Side-chain changes in a nanobody designed against UPF0122 protein GX090_05970

The target was the UPF0122 protein GX090_05970 from a Bacillota bacterium, possibly a single domain of it.

Target sequence: MDNRTRLILLYDFYGPLLTDRQRELFELHHQYDLSLGEIAENFQISRQAVHDLLRRTVSQLHHYEEKLQLMVKHFQRQALLQQLEQALAGGNVDAARALAGQLKNS

Starting nanobody (VHH) sequence: QVQLQESGGGLVQPGGSLRLSCAASGSTSSIHLMGWYRQVPGKERELVATIARGGNTIFADSARGRFTISRGNAKNTVYLQMNNLKPEDTAVYYCWSATLRDLRGETWGQGTQVTVSS

A model of the two together, with the target as the first chain:
């Protein structure tokens, strides 16, 4: 997974923990592809201030995943769901029941 | 579709303790983060503590070591234990929740006043 895709996923999980300014900055740069200079004009702050705020925002997203692990646990849960679907398609009731139990506890 | 009900605020002397409670109702199965923010008049709300569905926690620097966040048995209730309270902890405390991968899925409680006065 490339770094941009990872950042967009981290933002999907942890955007609610960011400030309004941080979310707006992140979306403008990483989702709408505005340059730091264009964002600086929109916010009427220096390009360096935009760069510093973006760096802090990205660092906070990584910190939240290190502590909260929502992203890794979500993908582990998705893997269990895929295994459950395969067990159901194959008629393996015992495996399906065990996987459903793991999902309830996850 | 999520409702948050706070309780436990009040007046306390410096060095004292309070326990805030927040109960979530409605579509709670989609909640992945619950926590507390606080707001001093004239300032922006600031994060105090957050607890994830899996039990992992984050604390603001000002709260670390003095405050504890936990879930109730049903996982729809969150508690903030605040110890060694200081006058600068005086604020309105808001319960908050967020739905995984839905930025519009956050919900706020009505707020509960915590006052630490000497």

The site was largely helical. One stretch of the target contributed Asp12, Phe13, Pro16 and Leu17, and another contributed Tyr64, Lys67, Leu68, Leu70, Lys73 and His74, with Gln69 in a loop. Residues were numbered sequentially along each chain, not by an antibody scheme. Every structure and every effect on binding came from computation rather than experiment. Each step changed the binder and was compared with the working design, the best one up to that point.

The first step was Asn56→Met in CDR2. The asparagine had lain against target Lys67 and Leu68, hydrogen bonding to the Lys67 backbone and to Gln69. When methionine was introduced, the predicted complex was weaker, and the change was dropped. No reliable binding pose emerged, perhaps because methionine could not replace the amide's hydrogen bonds.

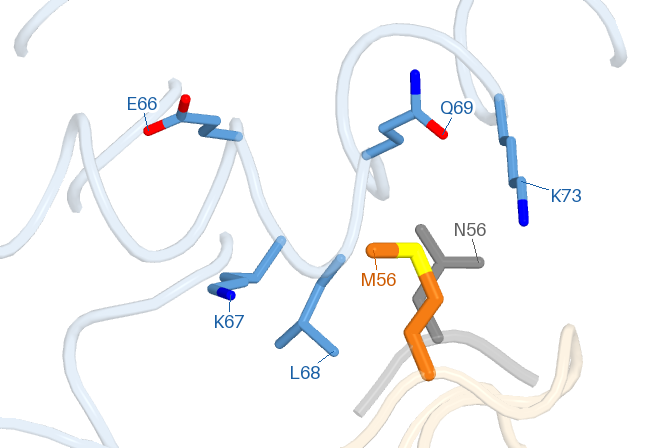
Asn56→Met near target Lys67, Leu68 and Gln69, with the old side chain gray, the new one orange and target residues blue. Only one of the repeated predictions is pictured each time, with dashes for its possible hydrogen bonds; some don't hold up in repeat predictions, and the text doesn't count them.

Next came His32→Glu in CDR1, where the histidine had only grazed target Leu70. This change strengthened predicted binding and entered the working design. Glutamate rested against Leu70, possibly using its methylene groups while leaving its charge in water.

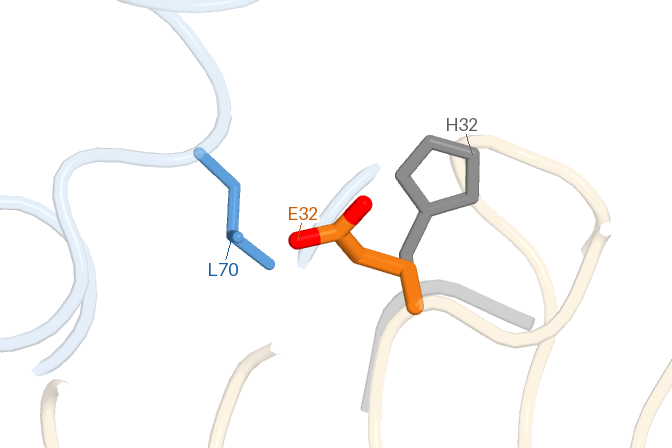
His32→Glu beside target Leu70.

Leu100→Glu replaced a CDR3 leucine that had touched target Phe13, Leu70 and His74. With glutamate installed, the nanobody was predicted to be about an equivalent binder, and leucine stayed. Glu100 made no lasting contact, while others shifted, with binder Leu33 reaching target Leu68. The leucine's packing was apparently dispensable or compensated elsewhere.

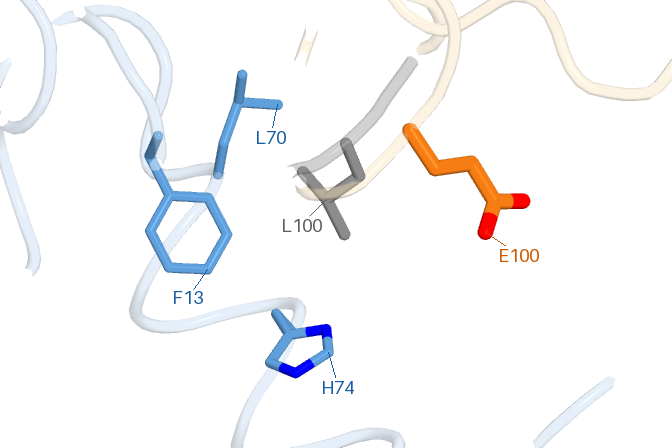
Leu100→Glu with target Phe13, Leu70 and His74.

Leu33→Lys altered a CDR1 residue that had sat against target Leu17 and Leu70. It seemed to leave predicted affinity far lower, and was discarded. The variant could not be placed on the target with confidence. Burying a charged amine among leucines would probably have been costly.

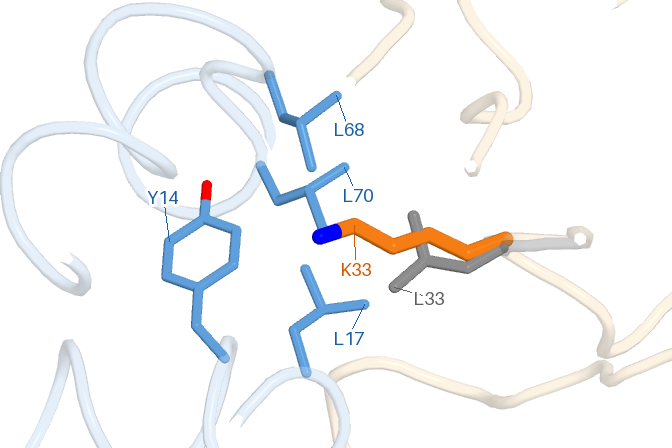
Leu33→Lys, overlaid on the earlier design's pose, with target Tyr14, Leu17, Leu68 and Leu70.

Asn56→Ile returned to the asparagine, which was then bonded to the target's Lys67 backbone and touching Leu68. The computed consequence was much worse binding, so asparagine remained. Again there was no dependable pose. Two differently shaped nonpolar replacements had fared poorly, suggesting that the polar amide mattered.

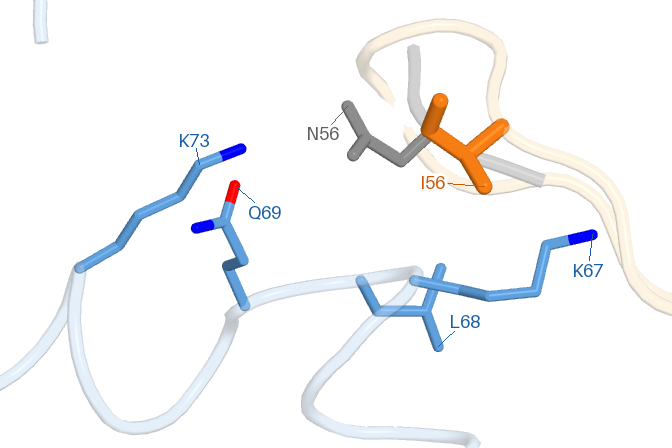
Asn56→Ile with target Lys67, Leu68 and Gln69.

Gly54→Asp added a side chain at a CDR2 position with no persistent target contact. With this change, the modelled complex was tighter, and it became the working design. Asp54 formed a salt bridge with target Lys73. That pairing likely explained the gain, which came even though binder Glu44 now lay near the similarly charged target Asp20.

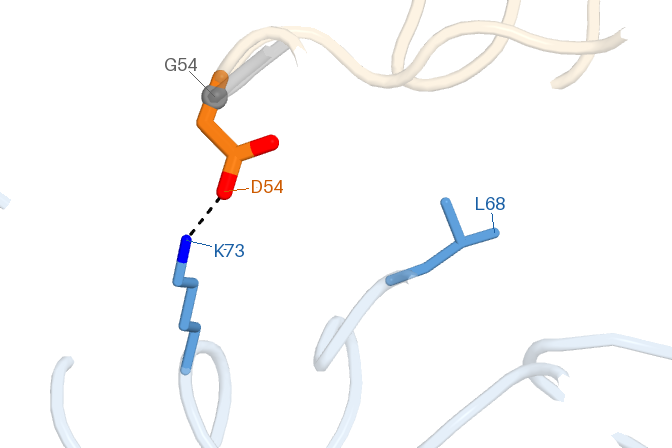
Gly54→Asp with target Leu68 and Lys73.

Asp54→Trp then replaced the partner of target Lys73 with a large aromatic ring. The change weakened predicted binding and was set aside. Tryptophan hydrogen bonded to the target's Leu68 backbone and touched Leu70, Lys73 and Arg77, but the salt bridge was gone and binder Glu32 left Leu70. Broader contact apparently did not repay those losses.

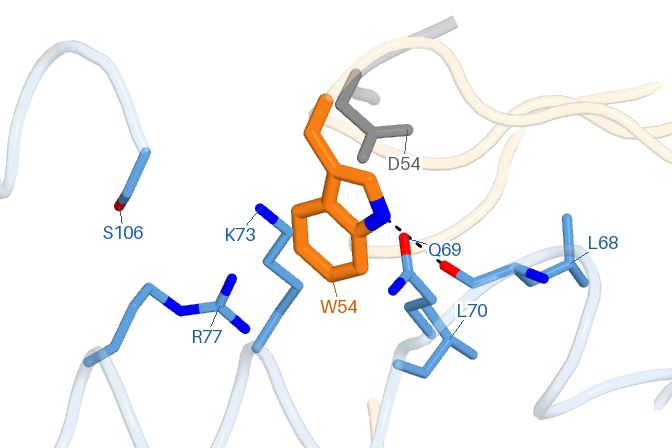
Asp54→Trp with target Leu68, Leu70, Lys73 and Arg77.

Leu33→Phe enlarged a residue that at this stage touched target Leu70. The variant was predicted to be an inferior binder, so leucine was retained. The ring reached target Leu17, Leu68 and Leu70, but binder Asn56 lost Leu68 and Leu100 lost Leu70. Taken with the lysine result, this suggested that position 33 needed both nonpolar character and moderate size.

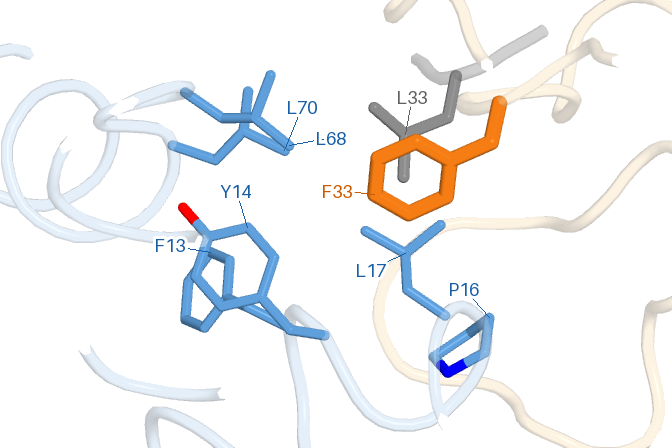
Leu33→Phe with target Leu17, Leu68 and Leu70.

Asp102→Glu lengthened a CDR3 side chain that had no stable contact with the target. It appeared to leave predicted affinity about where it was, and was not adopted. Glutamate found no partner either, and despite some shifts elsewhere, the extra methylene seemed to matter little.

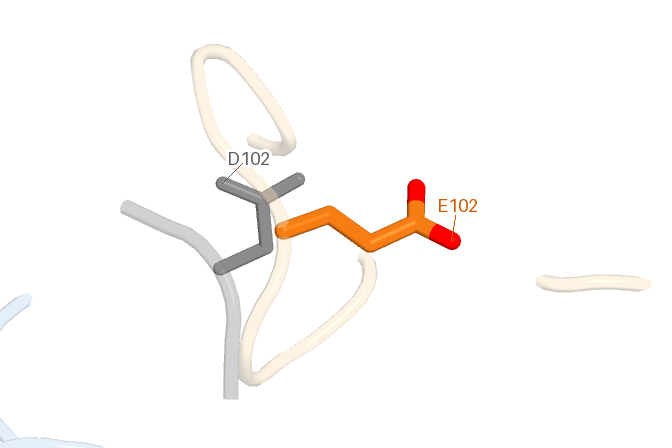
Asp102→Glu, with no target residue close enough to be drawn.

Arg101→Pro + Leu103→His changed two CDR3 residues together. Arginine had formed a salt bridge with target Asp12, touched Phe13 and His74, and hydrogen bonded to His74, while leucine had rested on Pro16. Predicted binding worsened, and neither change was kept. Pro101 touched Asp12, Phe13 and His74, and His103 lay against Tyr11 and hydrogen bonded to Asp12 and Arg23. Losing the arginine's polar interactions was a plausible cause, but the two effects could not be separated.

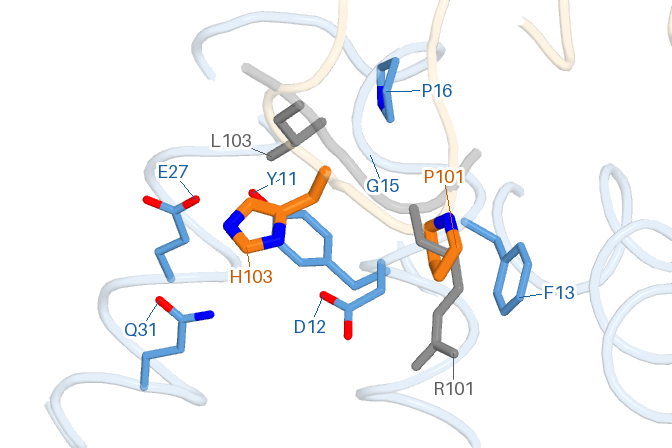
Arg101→Pro + Leu103→His with target Tyr11, Asp12, Phe13 and Pro16.

Trp96→Leu + Glu106→Phe was another CDR3 pair. Tryptophan had covered target Leu17, and glutamate had merely brushed Pro16. When both were replaced, the computed complex was weaker, and the working design stood. Leu96 had no consistent contact, whereas Phe106 lay on Pro16 and Leu17. The pose shifted, and binder Arg101 lost both Phe13 and its salt bridge with Asp12. Relocating the aromatic ring may have unsettled the loop, though neither change was tested alone.

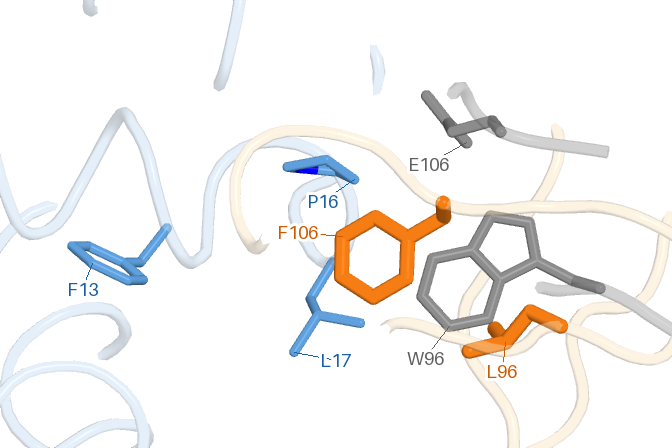
Trp96→Leu + Glu106→Phe with target Phe13, Pro16 and Leu17.

Ile58→Val shortened a CDR2 residue that had leaned on target Tyr64, Lys67 and Leu68. This strengthened predicted binding and was carried forward. Valine kept Tyr64 and Lys67, and binder Leu47 also reached Tyr64. The smaller branched side chain may have let the surfaces settle together more closely.

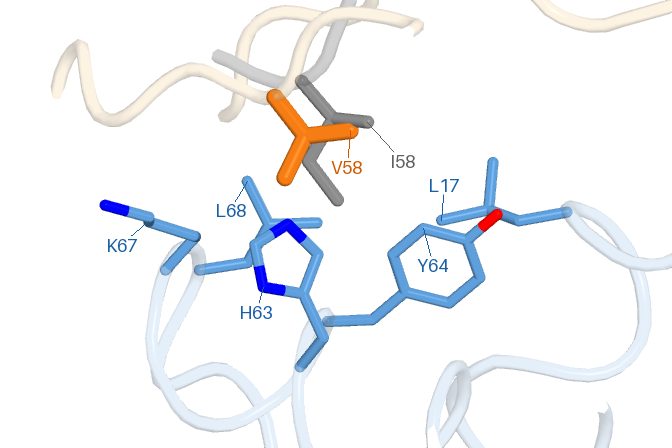
Ile58→Val with target Tyr64, Lys67 and Leu68.

Glu32→Phe revisited the CDR1 glutamate lying against target Leu70. With phenylalanine there, the nanobody was expected to be a far inferior binder, and glutamate stayed. The ring still touched Leu70, but binder Leu33, Thr50 and Asn56 lost target Leu70, Leu17 and Leu68, respectively. Since histidine had also trailed glutamate, a flexible acidic side chain seemed to suit this spot better than a ring.

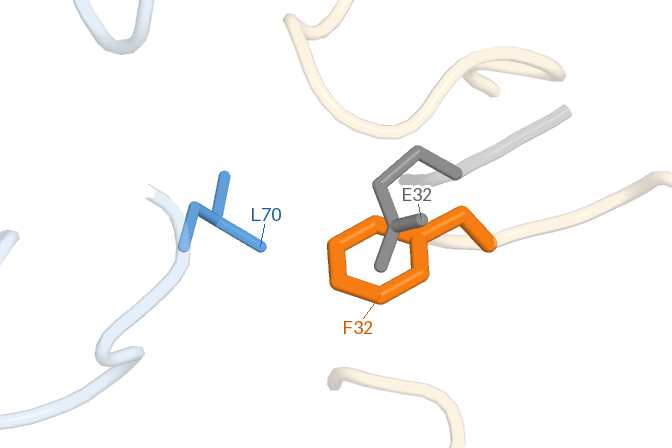
Glu32→Phe beside target Leu70.

Ala52→Thr + Thr99→Pro combined changes in CDR2 and CDR3. Alanine had hardly reached target Leu68 and Leu70, and Thr99 had no regular contact. The pair appeared to leave predicted affinity higher, and both joined the working design. Thr52 settled against both leucines, while Pro99 stayed clear of the target. Binder Asn56 gained a hydrogen bond to the Leu68 backbone, Asp54 nestled against Lys73, and Glu44 moved away from Asp20. Threonine may have filled a gap and proline may have stiffened CDR3, but neither could be credited separately.

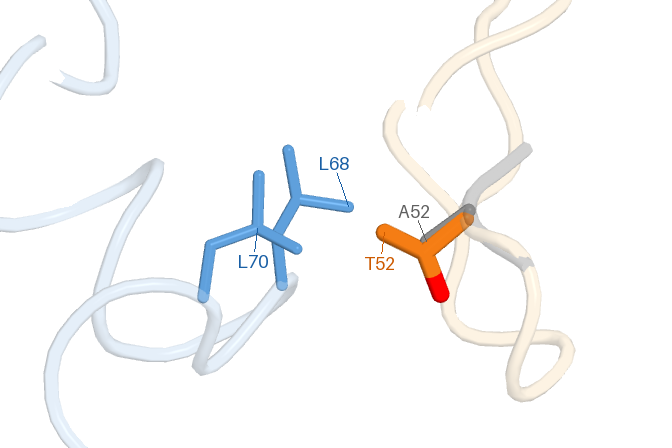
Ala52→Thr with target Leu68 and Leu70.

Thr52→Trp greatly enlarged the residue now seated against target Leu68 and Leu70. Binding became far worse in the prediction, and threonine was kept. No trustworthy pose was found, probably because a space that accommodated alanine or threonine could not hold an indole ring.

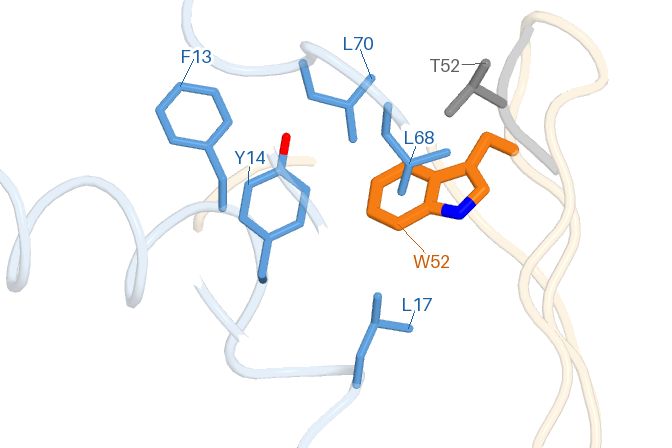
Thr52→Trp with target Leu17, Leu68 and Leu70.

Leu103→Tyr replaced the CDR3 leucine resting on target Pro16. When tyrosine was introduced, the modelled complex was about as tight as before, so the working design was unchanged. Tyrosine touched the same proline, and its added size and hydroxyl apparently offered nothing further.

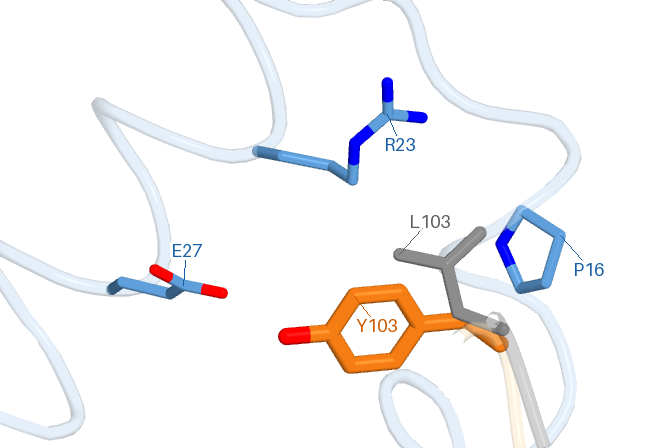
Leu103→Tyr with target Pro16, Arg23 and Glu27.

Thr50→Phe altered a CDR2 residue adjoining target Leu17. The change weakened predicted binding and was not retained. Phenylalanine still touched Leu17, but binder Leu33 moved from Leu70 to Leu68, and Asp54 lost its packing against Lys73 as Glu32 gained a salt bridge to that lysine. The ring's bulk probably pushed neighboring residues into a less favorable arrangement.

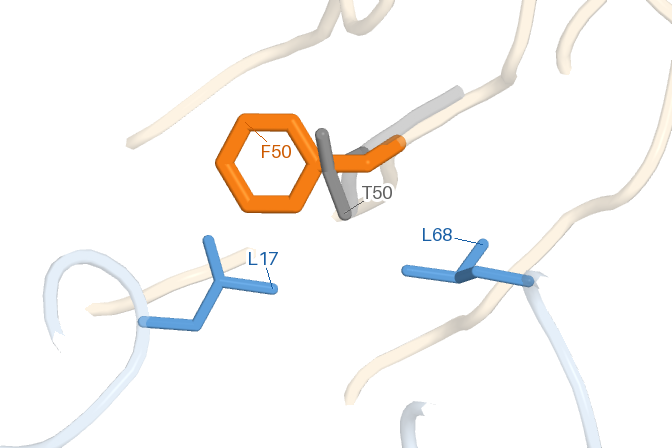
Thr50→Phe with target Leu17 and Leu68.

The best design overall carried His32→Glu + Ala52→Thr + Gly54→Asp + Ile58→Val + Thr99→Pro. It was predicted to bind far better than the starting nanobody, with a confidently modelled interface.

Final sequence: QVQLQESGGGLVQPGGSLRLSCAASGSTSSIELMGWYRQVPGKERELVATITRDGNTVFADSARGRFTISRGNAKNTVYLQMNNLKPEDTAVYYCWSAPLRDLRGETWGQGTQVTVSS

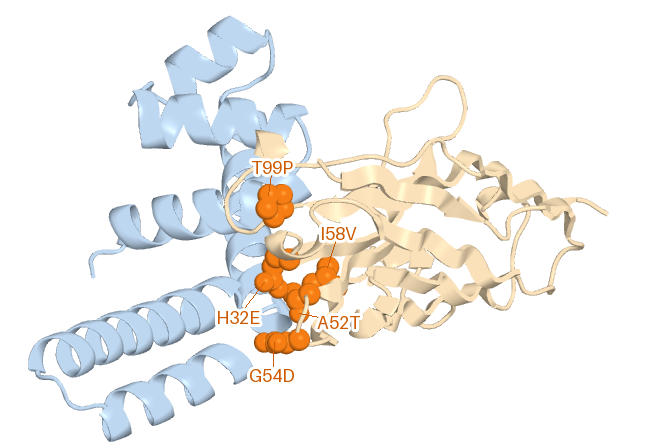
The whole final complex, with the target pale blue, the binder pale orange and side chains that differ from the start as orange spheres.

Overall, the predictions favored compact side chains against the target's patch of Leu17, Leu68 and Leu70, with polar partners around it. Binder Leu33, Thr50 and Thr52 covered those leucines, Val58 met Tyr64, Lys67 and Leu68, and Glu32 lay on Leu70. The preferred polar partners were an acid at position 54 for target Lys73 and an amide at 56 for the backbone around Lys67 and Leu68.

In CDR3, the favored design kept Trp96 over target Pro16 and Leu17, and Arg101 paired with Asp12 and His74, although both were tested only in double changes. Framework Tyr37, never varied, hydrogen bonded to the target's Pro16 backbone. Binder positions 100, 102 and 103 each tolerated the single replacement tried. The predictions argued against bulky aromatics at 32, 33, 50, 52 and 54, a positive charge at 33 and nonpolar replacements at 56, even where a larger side chain touched more of the target.